Interviewer: How does the starting design sit on its target, a cytochrome c biogenesis protein from Pseudomonadota?

The target sequence is: MDMLAVFTTVSSNDEAEVLARAAVERRLAACVQVEAIHSTYRWQGAIASEPEVRLMFKTSRALYPALEATLKSLHPYAVPAIFALPVVEASAEYEAWMEDAIGTGPAE

The starting design, a 73-residue minibinder, is: DAEELIKILNRLYKELVEVLRKANSEDADKLFDMLVKINKIKKKLEADPDSEEVQKEARELIKEIRELIKELQ

In silico complex, binder last:
Amino acid sequence: MDMLAVFTTVSSNDEAEVLARAAVERRLAACVQVEAIHSTYRWQGAIASEPEVRLMFKTSRALYPALEATLKSLHPYAVPAIFALPVVEASAEYEAWMEDAIGTGPAE
Amino acid sequence: DAEELIKILNRLYKELVEVLRKANSEDADKLFDMLVKINKIKKKLEADPDSEEVQKEARELIKEIRELIKELQ
Repeated sequence: MDMLAVFTTVSSNDEAEVLARAAVERRLAACVQVEAIHSTYRWQGAIASEPEVRLMFKTSRALYPALEATLKSLHPYAVPAIFALPVVEASAEYEAWMEDAIGTGPAE
Repeated sequence: DAEELIKILNRLYKELVEVLRKANSEDADKLFDMLVKINKIKKKLEADPDSEEVQKEARELIKEIRELIKELQ
């Protein structure tokens, strides 16, 4: 399995819960981890600094297009940040678990 | 007005999330569809707050959301 860690950011735990539930329910990610972060970035000529909530989705490269489409449809931001990092190494037991969770592709 | 409708939609979003926490897979799909509709109508209201057509669409959606919440509780 060609594994990816996919990231996006929302403004609240409620929004994160929606995205996480949809991804797992539809078998687009084996798990989703949610964490509180602080973001600093340039926006409209100024530097913004604010708390946000980041999600990390454990999925496969084959499922990435479907996961991205689902995240875009449910995402509250007009231009969400969505990107992936390759998982270069994983234990055999974890890969087996991933295959069992999402190896057959999206539910229905 | 558009501002009032957005406030109602934000409140309903939180209510739908609470229902989603208890929902089975079939009901969760209905809730996801509604959450997508909330995101879309809020963008329309923000882009064109004075549109009577968009405000009417938002009121019909609010009614639909309230019926779904009642059905699933």

Designer: It leans on the target with its first two helices. Binder Y13, L20 and L35 gather around target V18, while binder V17 rests against target D14 and binder R21 forms salt bridges with target D14 and E17. The backbones of binder L20 and A23 hydrogen-bond to target R21, and binder S25 bonds to target E25. Along helix 2, binder F32 lies across target R21, A22 and E25, binder V36 meets target S73 and L74, and binder N39 bonds to the backbone of target L74.

All these structures and binding effects are computed, not measured, and may be mistaken. Each step edits the best design so far, called the template.

Interviewer: What does N39->H, in helix 2, do?

Designer: Predicted affinity decreases, so the template is unchanged. Histidine touches target P76 but gives up asparagine's hydrogen bond to the backbone of target L74, apparently a poor exchange.

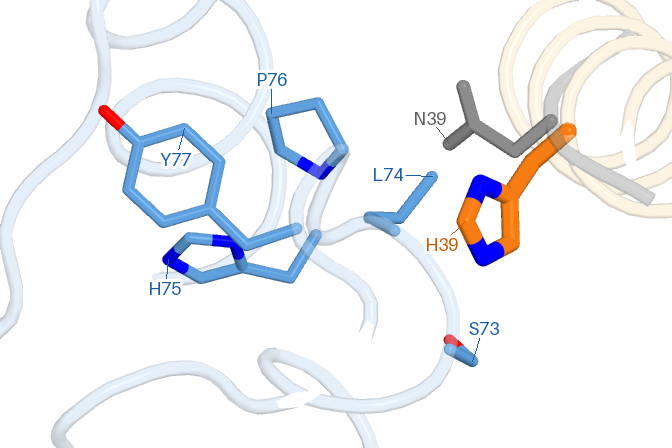
N39->H beside target S73 to Y77, with the old side chain gray, the new one orange and target residues blue. Here and below, any dashes link polar atoms that lie close in one sampled model; the description keeps to bonds found in a majority of the models.

Interviewer: And V17->W, in helix 1?

Designer: It scores far below the template. Valine fits against target D14, whereas the tryptophan variant cannot be placed reliably. The large ring may need more room than this spot offers.

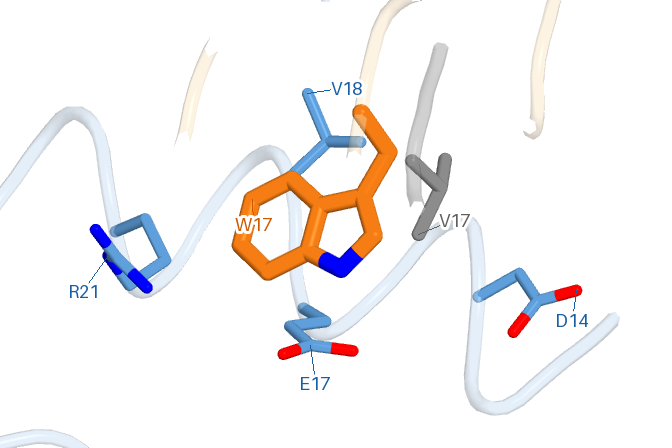
V17->W with target D14, E17, V18 and R21.

Interviewer: What about K14->R, on the same helix?

Designer: Predicted affinity holds about steady, and lysine stays. Both side chains only graze target D14, so exchanging one positive charge for another probably matters little.

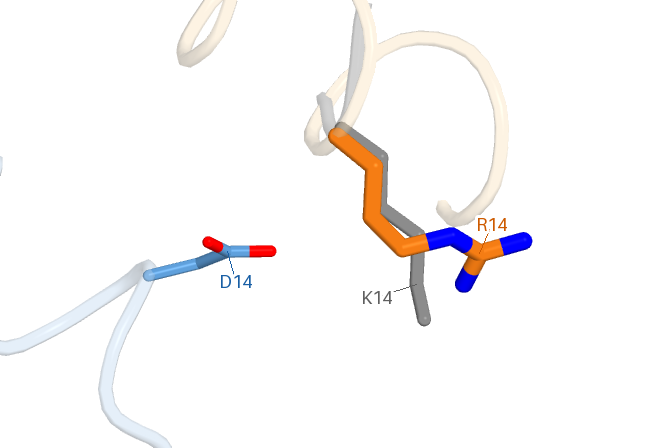
K14->R near target D14.

Interviewer: How does R21->N/S25->Q fare?

Designer: It roughly ties with the template and is not adopted. Binder position 21 trades its salt bridges for a hydrogen bond to the backbone of target D14, still touching target E17. Glutamine preserves serine's bond to target E25. Other contacts reshuffle: binder Y13, for example, leaves target E15 for target L74 and P76. The gains may offset the losses.

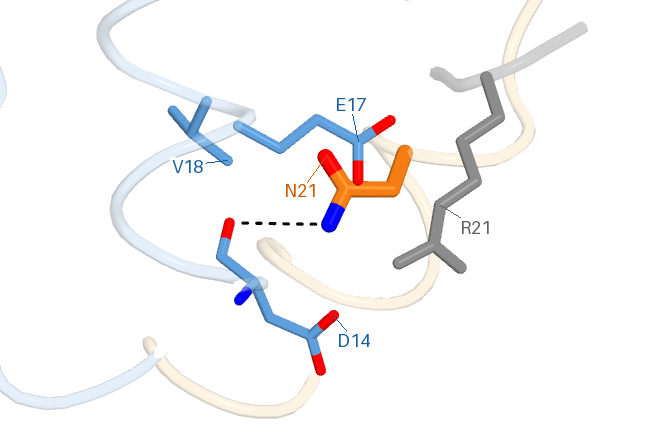
R21->N with target D14, E17 and V18.

Interviewer: What happens with V17->Y/F32->Q, one edit in each contacting helix?

Designer: Predicted affinity falls sharply, and no dependable binding arrangement emerges. Tyrosine adds bulk where valine meets target D14, and glutamine removes the ring covering target R21, A22 and E25. Either could be responsible.

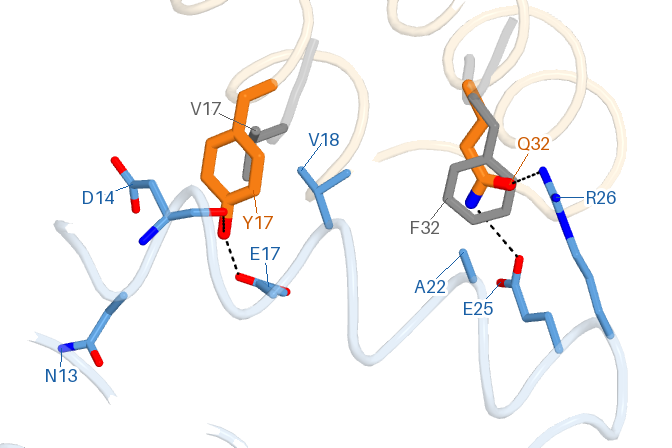
V17->Y/F32->Q with target residues including D14, V18, A22 and E25.

Interviewer: And V17->R/F32->N, at the same positions?

Designer: This pair underperforms heavily in silico, again with uncertain placement. Arginine might seem suited to the acidic target D14, but the pair replaces two hydrophobic contacts with polar side chains. That is a plausible cause, though the edits cannot be judged separately.

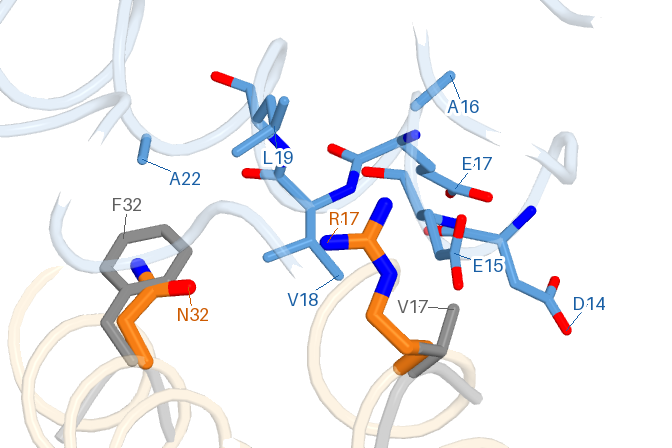
V17->R/F32->N laid onto the earlier design's pose, with target D14 to L19 and A22.

Interviewer: What comes of L35->F, in helix 2?

Designer: Predicted affinity rises greatly, and this becomes the template. Like leucine, phenylalanine presses against target V18, but its broad, rigid ring may fill the space better. Elsewhere, binder Y13 gains contact with target D14, binder N39 reaches target P76, and binder K43 hydrogen-bonds to the backbone of target Y77. Binder V36 loses target S73. The interface seems to settle differently at both ends.

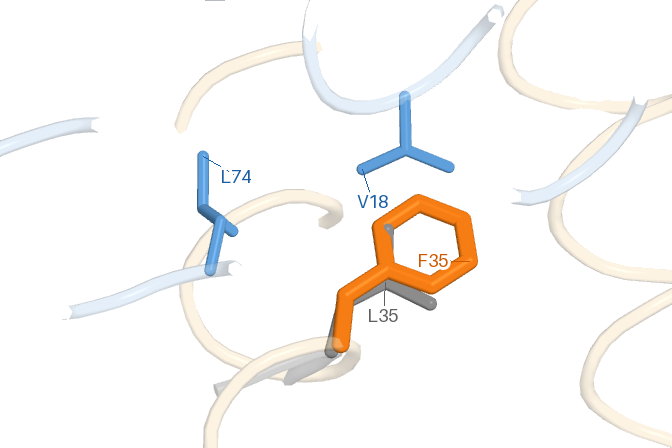
L35->F with target V18 and L74.

Interviewer: With F35 in place, what does Y13->R do in helix 1?

Designer: It is expected to reduce affinity, so tyrosine stays. The ring lies against target D14, E15 and V18, while arginine merely brushes target L74. Helix 2 gains contacts with target R26 and S73 but loses those with target P76 and Y77. An aromatic surface seems more useful here than a positive charge, despite the acidic neighbors.

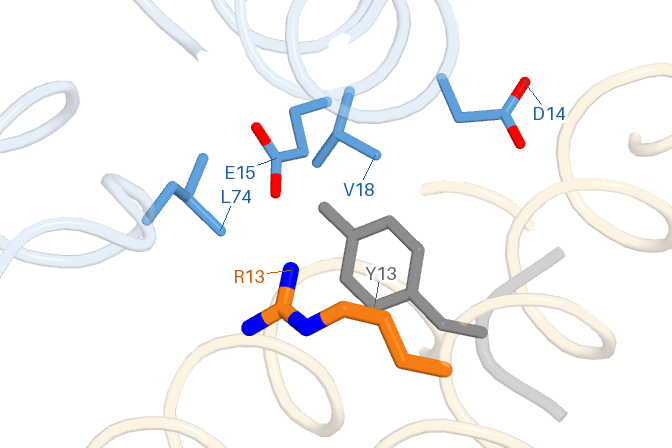
Y13->R with target D14, E15, V18 and L74.

Interviewer: How about L20->R/N24->H, in helix 1 and the following loop?

Designer: The variant scores far below the template and has no trustworthy pose. Binder L20 normally nestles against target V18 and R21, whereas binder N24 hardly reaches target R21. Replacing a hydrophobic contact with a positive charge beside a target arginine could explain it, but histidine may contribute too.

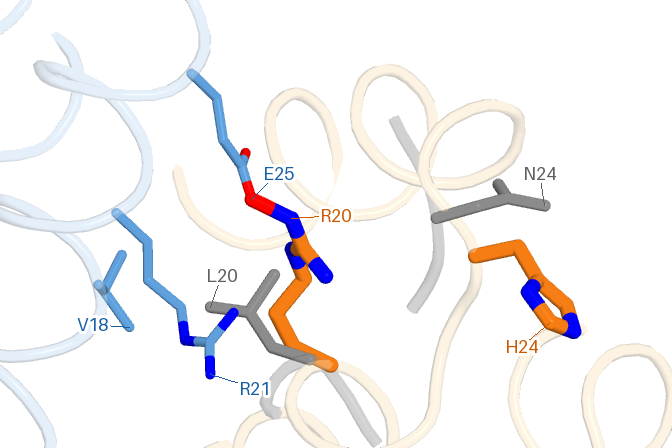
L20->R/N24->H with target V18, R21 and E25.

Interviewer: What is the result of F35->M?

Designer: Predicted affinity falls steeply, so phenylalanine is kept. Methionine still touches target V18, and binder D29 gains a salt bridge with target R26, but binder Y13 loses target D14. With both leucine and methionine well behind phenylalanine, the ring's shape probably matters beyond simple hydrophobicity.

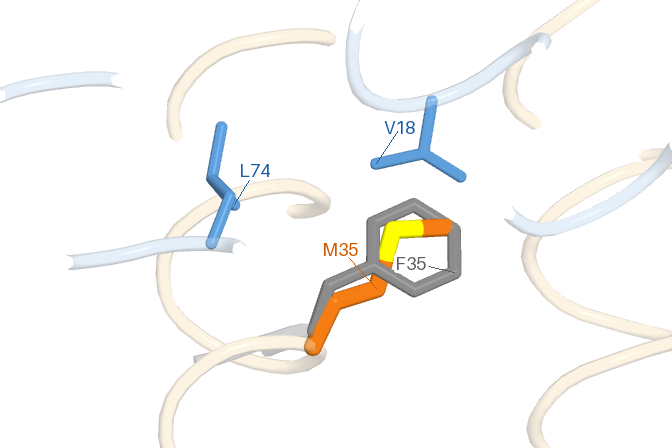
F35->M beside target V18 and L74.

Interviewer: And Y13->N/L20->V, both in helix 1?

Designer: Together they are expected to reduce affinity greatly. The binder's position on the target becomes uncertain. Both edits shorten side chains that cover target V18, which may leave that patch poorly enclosed, though neither edit is isolated.

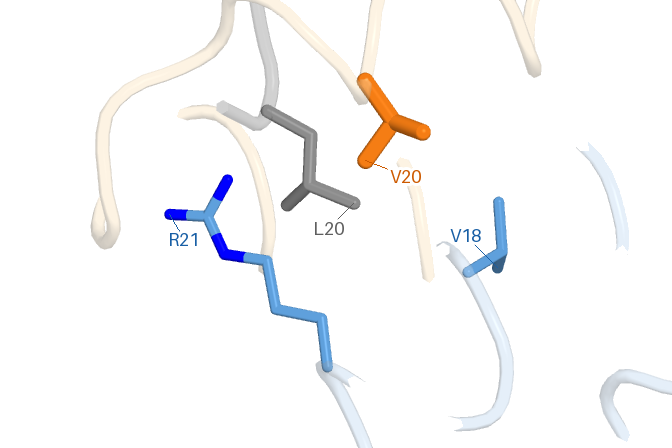
L20->V with target V18 and R21.

Interviewer: What does A23->Q do, in the loop after helix 1?

Designer: It underperforms by a wide margin in silico. The backbone hydrogen bond to target R21 survives, and the only contact lost is between binder Y13 and target D14. The contacts do not explain so large a drop.

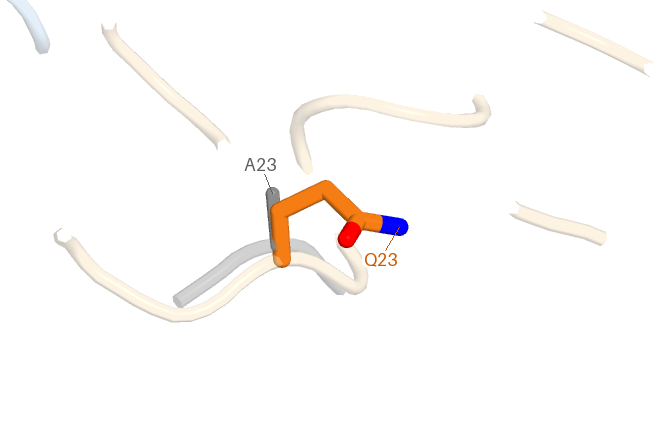
A23->Q, with no target residue close enough to be drawn.

Interviewer: How does E4->M, early in helix 1, compare?

Designer: Predicted affinity is essentially unchanged, and the template keeps glutamate. Neither side chain makes lasting contact with the target, which fits the lack of effect.

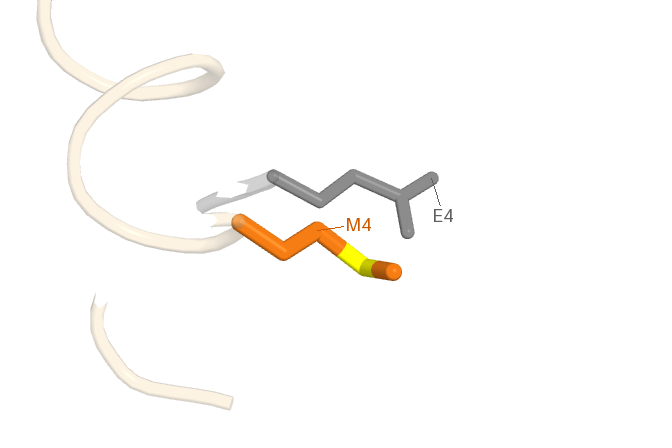
E4->M, with no target residue near enough to show.

Interviewer: What follows from K14->Y/F35->Y?

Designer: Predicted affinity decreases sharply. The binder shifts, bringing both new tyrosines against target A62 and P106. Binder Y14 hydrogen-bonds to the backbone of target P106, and binder Y35 to that of target I102. Meanwhile, binder positions 13 and 35 leave target V18, and binder L20 no longer rests on target R21. A hydroxyl at position 35 may be hard to bury in the original hydrophobic site, but either edit could drive the move.

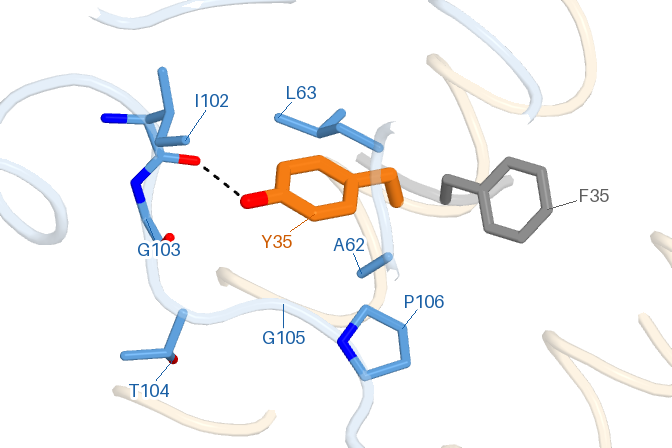
F35->Y, with the old binder laid onto the new pose, beside target A62, L63 and I102 to P106.

Interviewer: What about V36->A/N39->V, in helix 2?

Designer: This pair outperforms the template in silico and replaces it. Alanine only skims target S73 and L74, loosening valine's contact with the latter. At binder position 39, valine gives up the hydrogen bond to the target backbone but sits against target L74, H75 and P76. Binder K43 adds a bond to the backbone of target H75 and a contact with target P76, and binder F32 reaches target R26. Compact nonpolar residues may let the helix fit this target loop better, although the credit belongs to the pair.

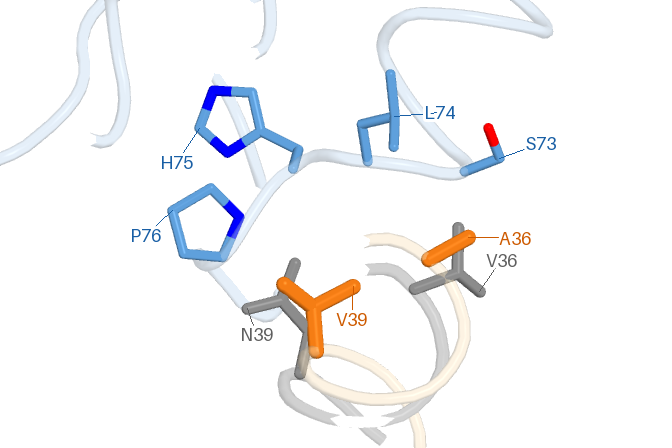
V36->A/N39->V with target S73, L74, H75 and P76.

Interviewer: From that template, what does N24->E/V39->G do?

Designer: Predicted affinity falls, and neither edit is kept. Glutamate, like asparagine, scarcely reaches target R21. Glycine loses valine's hold on target L74, H75 and P76, and binder K43 slips off target P76, though binder A28 gains target E25. The missing valine side chain is the likelier cause, and glycine can also loosen a helix, but this step does not isolate it.

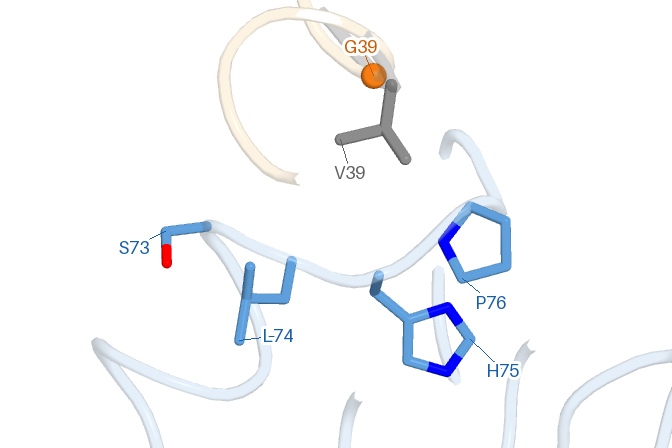
V39->G beside target S73 to P76.

Interviewer: And V39->I/K43->R, both in helix 2?

Designer: It scores below the template. Isoleucine meets the same target residues as valine, and arginine keeps the bonds to the backbone of target H75 and Y77, but lysine's contact with target P76 disappears. One or both larger side chains may fit the loop less neatly.

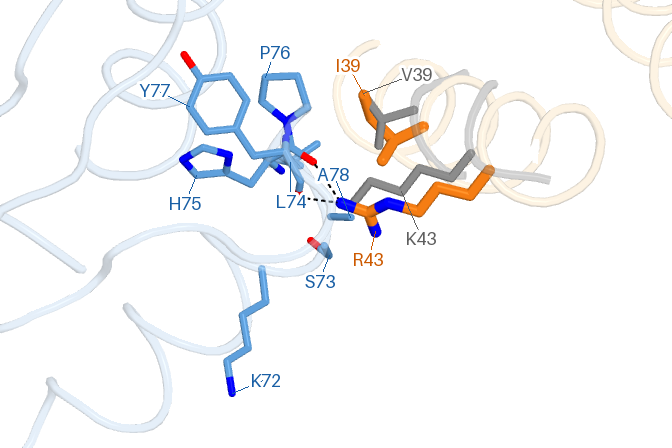
V39->I/K43->R with target K72 to A78.

Interviewer: What does E57->K, in helix 3, change?

Designer: It scores about level with the template and is not carried forward. Neither residue steadily touches the target, so the charge reversal probably has little to act on.

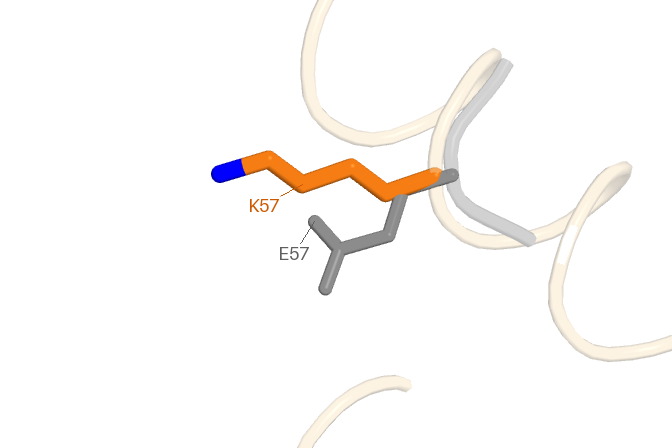
E57->K, with no target residue within drawing range.

Interviewer: Which design comes out best overall?

Designer: The one carrying L35->F/V36->A/N39->V. Its predicted affinity is far above that of the starting design, and its interface is modelled with confidence.

Its sequence is: DAEELIKILNRLYKELVEVLRKANSEDADKLFDMFAKIVKIKKKLEADPDSEEVQKEARELIKEIRELIKELQ

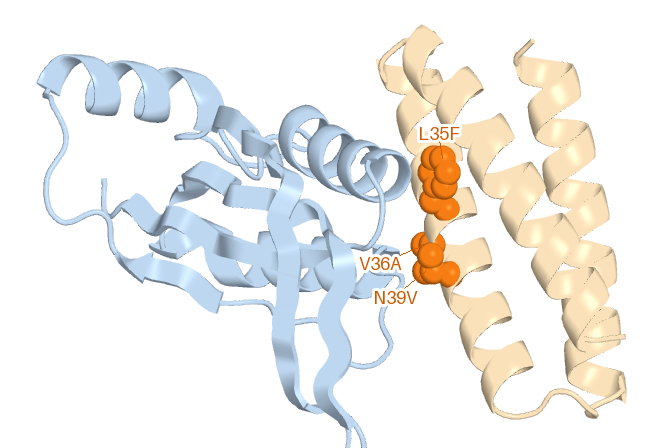
The whole final complex, with the target pale blue, the binder pale orange and the side chains from L35->F/V36->A/N39->V as orange spheres.

Interviewer: So what does this target want from a binder?

Designer: The predictions favor hydrophobic cover for target V18, supplied by binder Y13, L20 and F35, with phenylalanine at 35 the clearest single gain. Beside these, they favor keeping compact binder V17 against target D14, and aromatic binder F32 across target R21, A22, E25 and R26, though F32 is only ever changed alongside V17.

Around target L74 to Y77, the preferred binder combination is a small A36, a nonpolar V39, and K43 bonding to the target backbone. Binder R21 and S25 supply polar contacts at the rim but tolerate a joint change to asparagine and glutamine, while binder position 23 scores much better as alanine than as glutamine.

On the binder, the predictions argue against bulk at 17, arginine at 13, methionine at 35 and histidine at 39. Paired edits also cast doubt on polar residues at 32, a shorter or charged residue at 20, tyrosine at 35, glycine at 39, and enlarging 39 and 43 together. Overall, they favor side chains that closely match the target's surface, and an extra salt bridge or hydrogen bond does not appear to make up for losing that fit.